# Shaping a nanobody against a Providencia fimbrial chaperone

Our target was a fimbrial biogenesis chaperone from Providencia, with this sequence: MKKIFFSICICLFSISNISQASGISVGGTRFVYEENKREIDIPIFNSDKEKPFLIQSWVSPFNGEGKAPFIATPPLFRIEPDTNGSARISYIGEPINSNEEKIYLLNIKSIPPKNNSIENELQIIINSQFKLFFKVERY

The site combined strands, bearing hydrophobic side chains and an arginine, with proline-rich loops.

We began with this nanobody: QVQLAESGGGLVQPGGSLRLSCSASGGDEEIYKMGWYRQAPGKQRELVASINIDDPDVTNYADSVKGRFTISRDNVEKRVYLEMNNLKPEDTAVYYCNAMTIEEDYWGQGTQVTVSS

In silico complex, binder last:
Amino acid sequence: MKKIFFSICICLFSISNISQASGISVGGTRFVYEENKREIDIPIFNSDKEKPFLIQSWVSPFNGEGKAPFIATPPLFRIEPDTNGSARISYIGEPINSNEEKIYLLNIKSIPPKNNSIENELQIIINSQFKLFFKVERY
Amino acid sequence: QVQLAESGGGLVQPGGSLRLSCSASGGDEEIYKMGWYRQAPGKQRELVASINIDDPDVTNYADSVKGRFTISRDNVEKRVYLEMNNLKPEDTAVYYCNAMTIEEDYWGQGTQVTVSS
């Protein structure tokens, strides 16, 4: 009984090592931008104790082509180990009529350090996409 | 060990123009962003402009310089330029080139820009 349980635990640990997260997490699963706001902040966390990451942020159209009327500031920055950062998203388009509701994609790309001694290590660049809802105030 | 060399500073009258140049050499670290910061006496160093190396259409400007300054990149020589037009006395500062890698930031020695009325 106990030996079987220990063997199962060992196998579970081995399985859990198949998928490796970057240590970067974004503080939210969907974001709402109200037309009357100057900006929204996207909190980004680096829980890795040793590795810095570069964060590249931009907004794209929901259908994936062209430019979205937003800027990310800063568009590219480093998050030090065990620290937090944020990307500021600002609408830069023309005023929208009350009948125009749109969904965009917020892109957060994390770029890990290069390791010149990685013979069998996978380097994973994660591109996370979130829905950004543009809400027009109606009257 | 990335090394940055700046040039193009100087003395100019208000309304004038200057072009700063910065070249990166040495090191085997990949540079992802280059830009310009400035520091006036008694003030903290502040961003002026930056440009993404992989996508030079992606730029970032301080509000105080938008419409007057333009950052650009030379594809052939790891080099960036800052074109400064309609210069004002408040633009007087030491301008530092910056290059960002994943691990750290590198800085030039700085070039003085003086706009004298």

Numbering runs sequentially along each chain, not by an antibody scheme. Every structure, and every gain, loss or tie, was computed rather than measured. Each mutant was made from, and compared with, the best design so far, which I'll call the parent.

## 1. Y32->E, K33->V, I102->W

Let's start in CDR1, where Y32 lay against the target's L54 and I111, and K33 hydrogen-bonded to its L76 backbone. In CDR3, I102 touched target L54, P112 and P113.

The mutant was predicted to bind much more weakly. It could not be placed reliably on the target, so we cannot say which contacts survived.

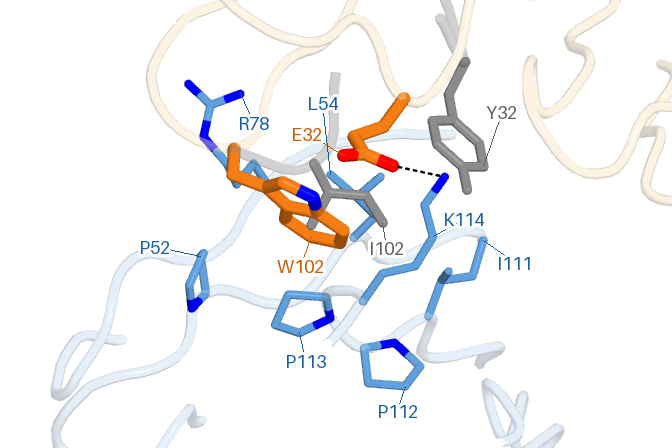
I102->W and Y32->E near target L54, I111 and P113, with old side chains gray, new ones orange and target residues blue. These views use one predicted model apiece and draw its polar contacts as dashes; the discussion ignores those that don't recur across predictions.

## 2. Y32->P, N52->W, I102->Y

Here Y32 and I102, both neighbors of target L54, changed along with N52 in CDR2, which touched target L76. This combination was predicted to bind far more weakly, and its position was uncertain. Proline may have distorted CDR1, but either new aromatic ring could also have interfered.

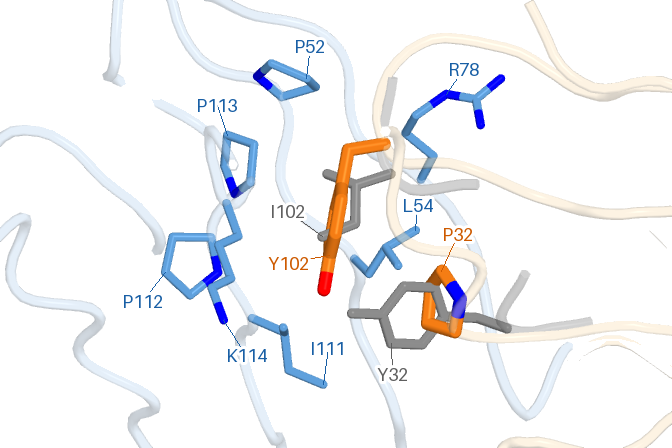
I102->Y and Y32->P near target L54, I111 and P112.

## 3. E30->K, Y32->E, D105->S

E30 and D105 formed salt bridges with the target's K114 and R78, respectively, while Y32 covered its L54 and I111. With all three replaced, the nanobody was predicted to bind much more weakly. No dependable complex emerged. Removing both charge pairings while putting a carboxylate beside hydrophobic residues was plausibly costly.

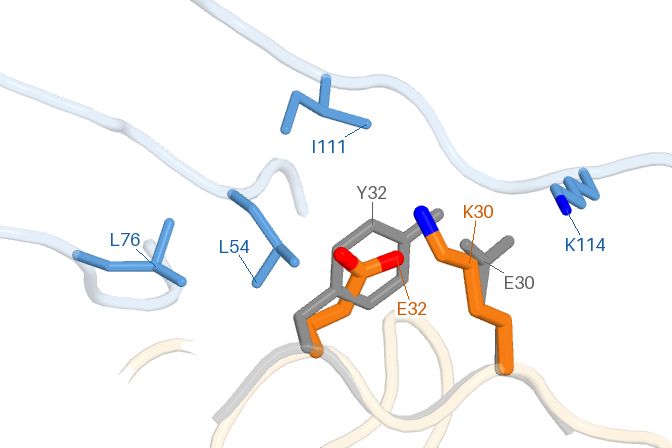
Y32->E and E30->K, overlaid on the parent's pose, near target L54, I111 and K114.

## 4. K33->Q

Now consider K33 alone, with its hydrogen bond to the target's L76 backbone. The glutamine mutant was predicted to bind more tightly and became the parent.

Q33 only grazed target L76, but the binder's E103 gained a contact with target P113. Perhaps shedding a charge beside leucine was worth more than the hydrogen bond.

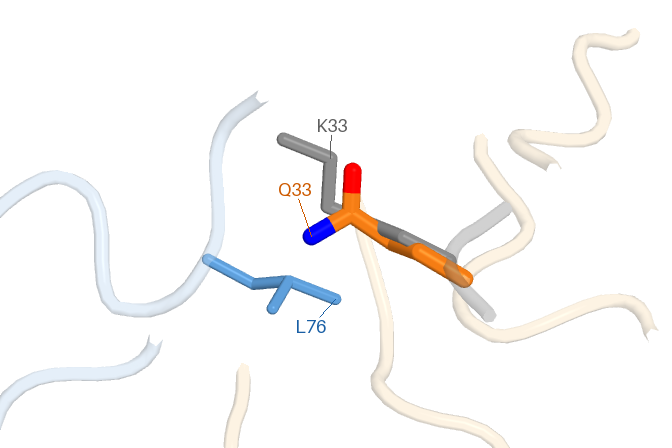
K33->Q beside target L76.

## 5. I102->R

In this parent, I102 touched the target's L54, I111, P112 and P113, and its backbone hydrogen-bonded to target R78. With arginine there, the design was predicted to bind more weakly.

Yet R102 kept the backbone bond and added hydrogen bonds to target Q123 and the P112 backbone. Those may not have repaid the cost of confining a long, charged side chain on a largely nonpolar surface.

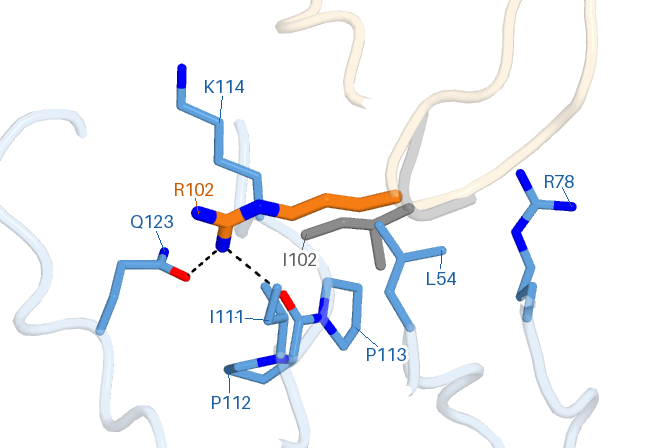
I102->R among target L54, R78, P112 and Q123.

## 6. Y32->S, T101->M, E103->D

Y32 rested on target L54 and I111, T101 made a backbone hydrogen bond to target R78, and E103 met target P113. This mutant was predicted to bind far more weakly and had no trustworthy placement. Losing the aromatic ring was a plausible cause, though it was not isolated.

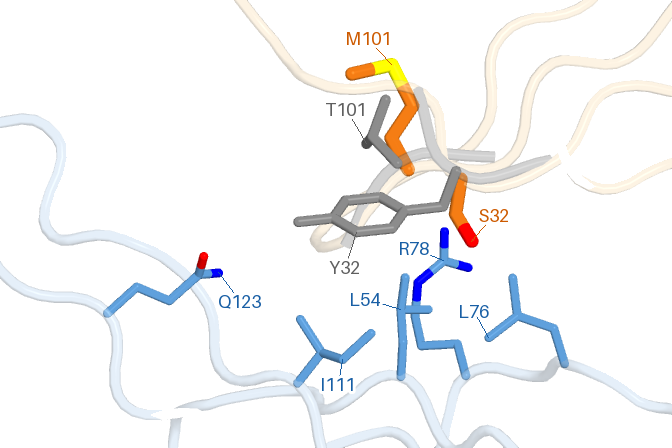
Y32->S and T101->M, overlaid on the parent's pose, near target L54, R78 and I111.

## 7. N52->L

Back in CDR2, the polar N52 sat against the target's L76. The leucine version was predicted to bind more tightly, and it was carried forward.

L52 reached target Q56 as well as L76, and the binder's Q33 now settled against L76 too. A similarly sized but nonpolar side chain probably suited that leucine better.

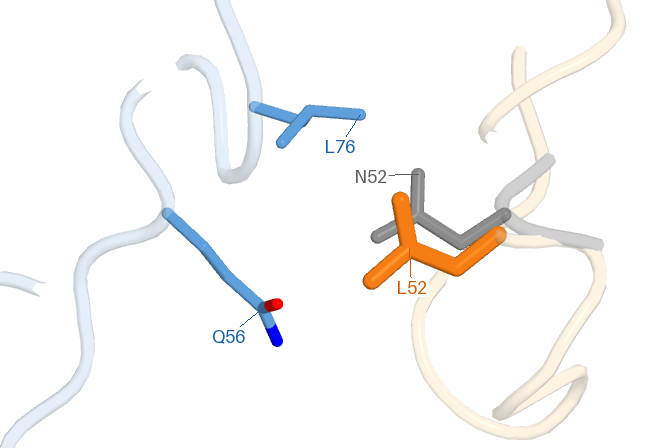
N52->L beside target Q56 and L76.

## 8. Y32->L, T101->V, D105->Y

By now Y32 hydrogen-bonded to target Q123 besides covering L54 and I111. T101 and D105 held target R78, by backbone bond and salt bridge respectively.

The mutant was predicted to bind much more weakly, with no reliable arrangement. Leucine lacks tyrosine's hydroxyl, and tyrosine lacks aspartate's charge, so lost polar interactions may have contributed.

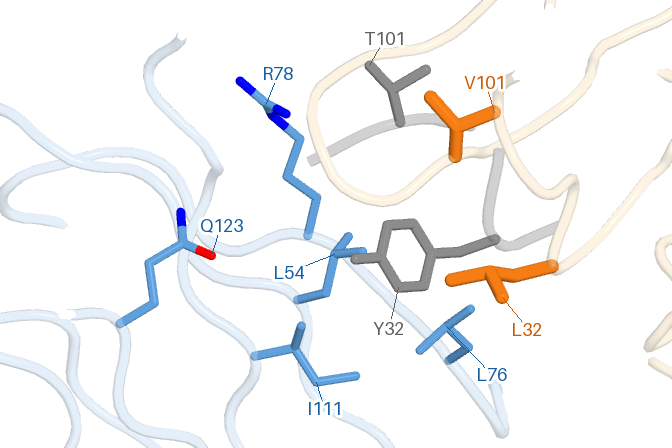
Y32->L and T101->V near target L54, R78 and Q123.

## 9. D55->N, I102->V, E104->R

D55 in CDR2 had no lasting target contact. I102 lay among target L54, I111, P112 and P113, and both it and E104 made backbone bonds to target R78. This mutant was predicted to bind more tightly, so all three substitutions entered the parent.

V102 traded target I111 for P52 and F53, both backbone bonds persisted, and N55 remained unengaged. Valine may have fitted better, but the binder also became less negative, so no single substitution earned the credit.

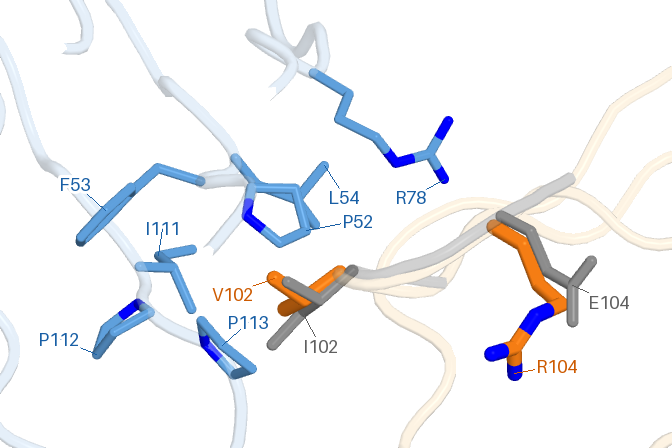
I102->V and E104->R near target P52, F53, L54 and R78.

## 10. E30->R

What about reversing the charge of E30, the salt-bridge partner of target K114? The mutant was predicted to bind about as tightly as the parent, which stayed. R30 found no consistent partner, suggesting that the bridge had contributed little, as often happens when water competes for charges.

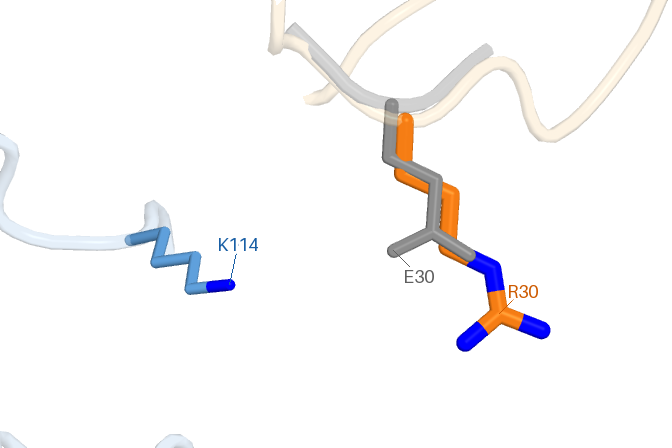
E30->R near target K114.

## 11. V58->T

V58 in CDR2 leaned on the target's P75. Predicted binding was essentially unchanged with threonine, and valine was retained. T58 made the same contact, presumably because the two side chains share a branched shape.

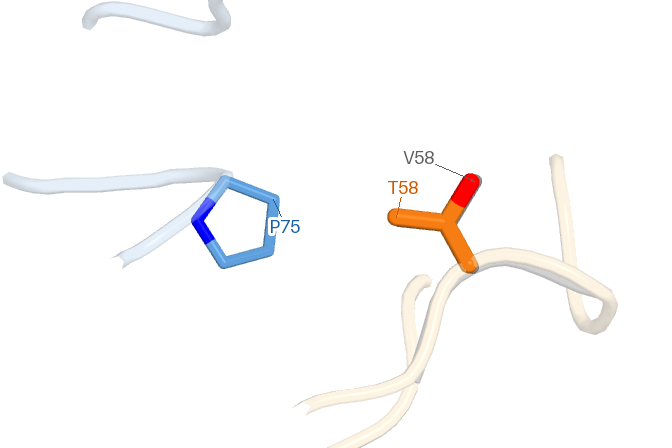
V58->T beside target P75.

## 12. V102->Y

V102 nestled among the target's P52, F53, L54, P112 and P113. With tyrosine in its place, the nanobody was predicted to bind far more weakly.

Y102 gained target I111 and hydrogen bonds to Q123 and the P112 backbone, but lost P52 and F53. The binder's E103 also left target P113. As with arginine, bulk seemed to outweigh extra hydrogen bonds.

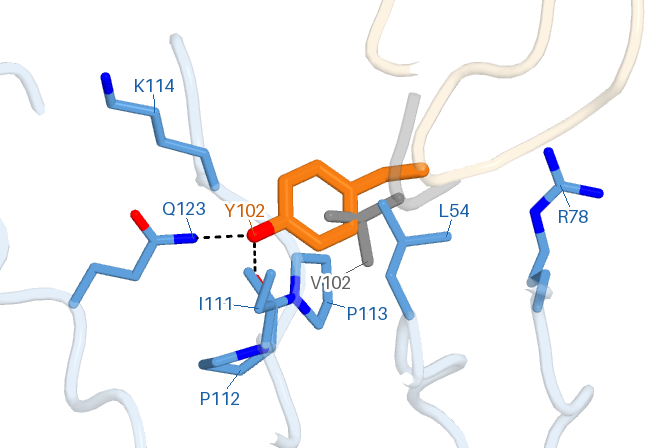
V102->Y among target L54, I111, P112, P113 and Q123.

## 13. Y32->I, L52->I, V102->L

Y32 engaged target L54, I111 and Q123, L52 met target Q56 and L76, and V102 sat between target L54 and nearby prolines. The mutant was predicted to bind much more weakly.

I32 touched target L76 instead, I52 only brushed its partners, and L102 contacted target L54 and I111 without the backbone bond to R78. Apparently hydrophobic character was insufficient without a matching shape.

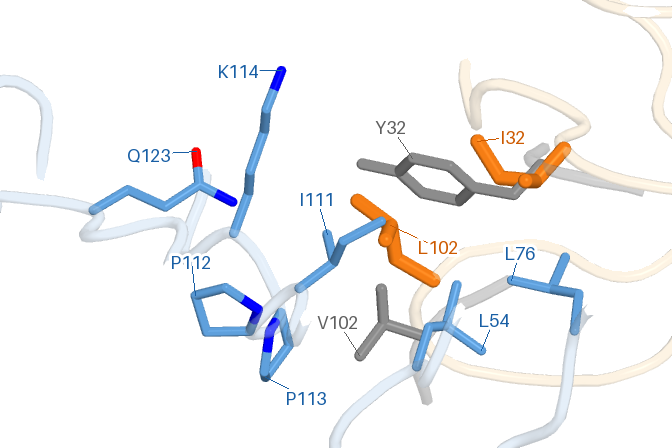
V102->L and Y32->I near target L54, L76 and I111.

## 14. E103->D

E103 rested against the target's P113. The shorter aspartate left predicted binding about level and was not kept. D103 merely skimmed target P52, R78 and P113, so the original contact was probably a minor one.

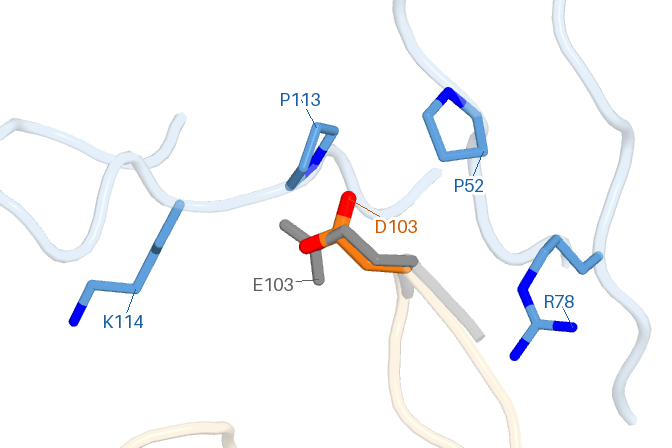
E103->D near target P52, R78 and P113.

## 15. T101->V

T101 hydrogen-bonded through its backbone to target R78. The valine mutant was predicted to bind about equally well, and the parent stood. V101 preserved that bond, which suggested that threonine's hydroxyl was dispensable.

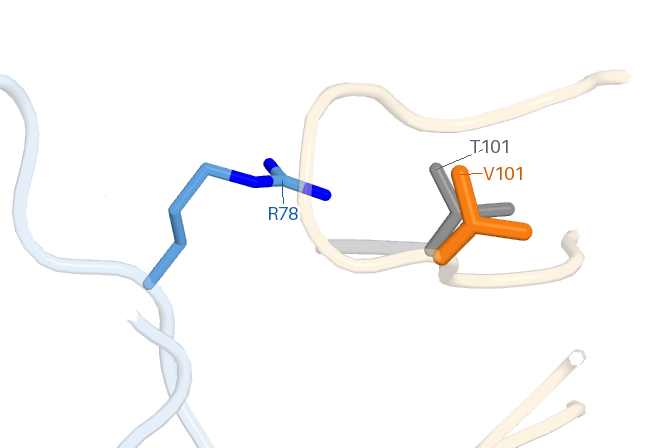
T101->V beside target R78.

## 16. V102->R, R104->G, D105->E

All three original residues held the target's R78, V102 and R104 through their backbones and D105 through its charge. This mutant was predicted to bind far more weakly, and its contacts could not be assigned with confidence. Arginine at 102 had already been unfavorable alone, and glycine may have loosened the loop.

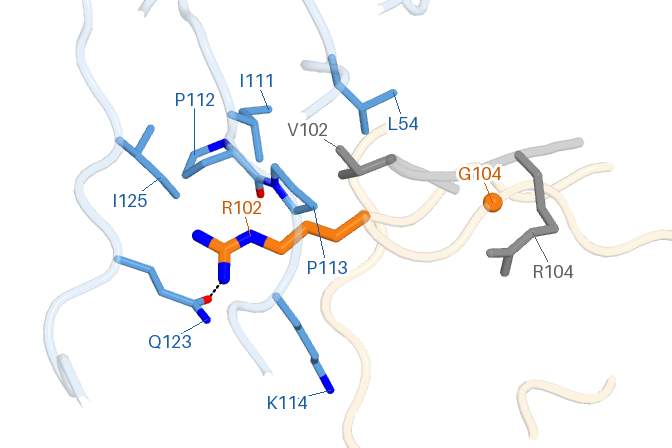
V102->R and R104->G near target L54, P112 and P113.

## 17. T101->M, V102->Y, D105->Y

T101, V102 and D105 likewise converged on target R78, with V102 also touching the patch around target L54. Replacing them gave a design predicted to bind much more weakly, without a credible docking position. Tyrosine at 102 might alone have sufficed, though removing the acid at 105 could have added to the loss.

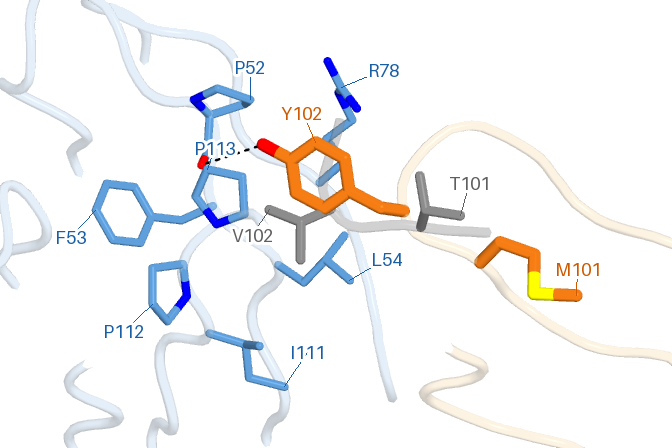
V102->Y and T101->M near target F53, L54 and R78.

## What this target wants

The best design was mutant 9, which carried K33->Q, N52->L, D55->N, I102->V and E104->R. It was predicted to bind far more tightly than the starting nanobody, with a confidently modelled interface.

Its sequence was: QVQLAESGGGLVQPGGSLRLSCSASGGDEEIYQMGWYRQAPGKQRELVASILIDNPDVTNYADSVKGRFTISRDNVEKRVYLEMNNLKPEDTAVYYCNAMTVERDYWGQGTQVTVSS

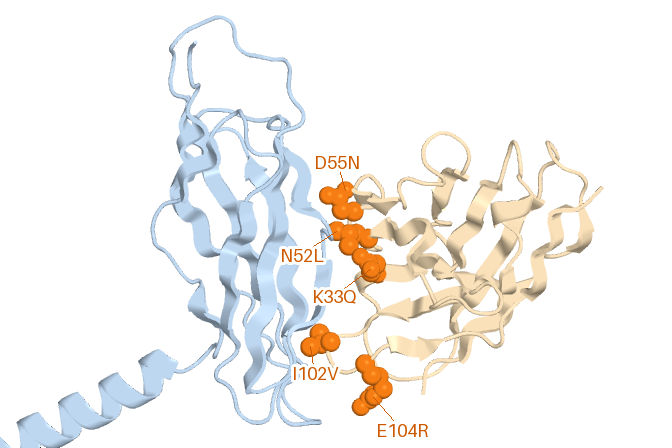
The final complex, with the target pale blue, the binder pale orange and side chains differing from the start as orange spheres.

So what should you take away? The predictions favor a compact hydrophobic residue at binder position 102, against target L54 and the nearby prolines. Around target L76, they favor neutral glutamine at binder position 33 and leucine at 52. They also support keeping Y32 against target L54, I111 and Q123, although it was only ever replaced in combination.

The favored CDR3 holds target R78 through the backbones of 101, 102 and 104 and a salt bridge from D105, also never changed alone. The binder's M100, on target L54 and L76, and its N60, on target P75, went untested. Conservative substitutions at 58, 101 and 103 were tolerated, as was charge reversal at 30.

Above all, the predictions argue against long or bulky side chains at 102, even ones that add hydrogen bonds, and against combinations that give up Y32 or D105.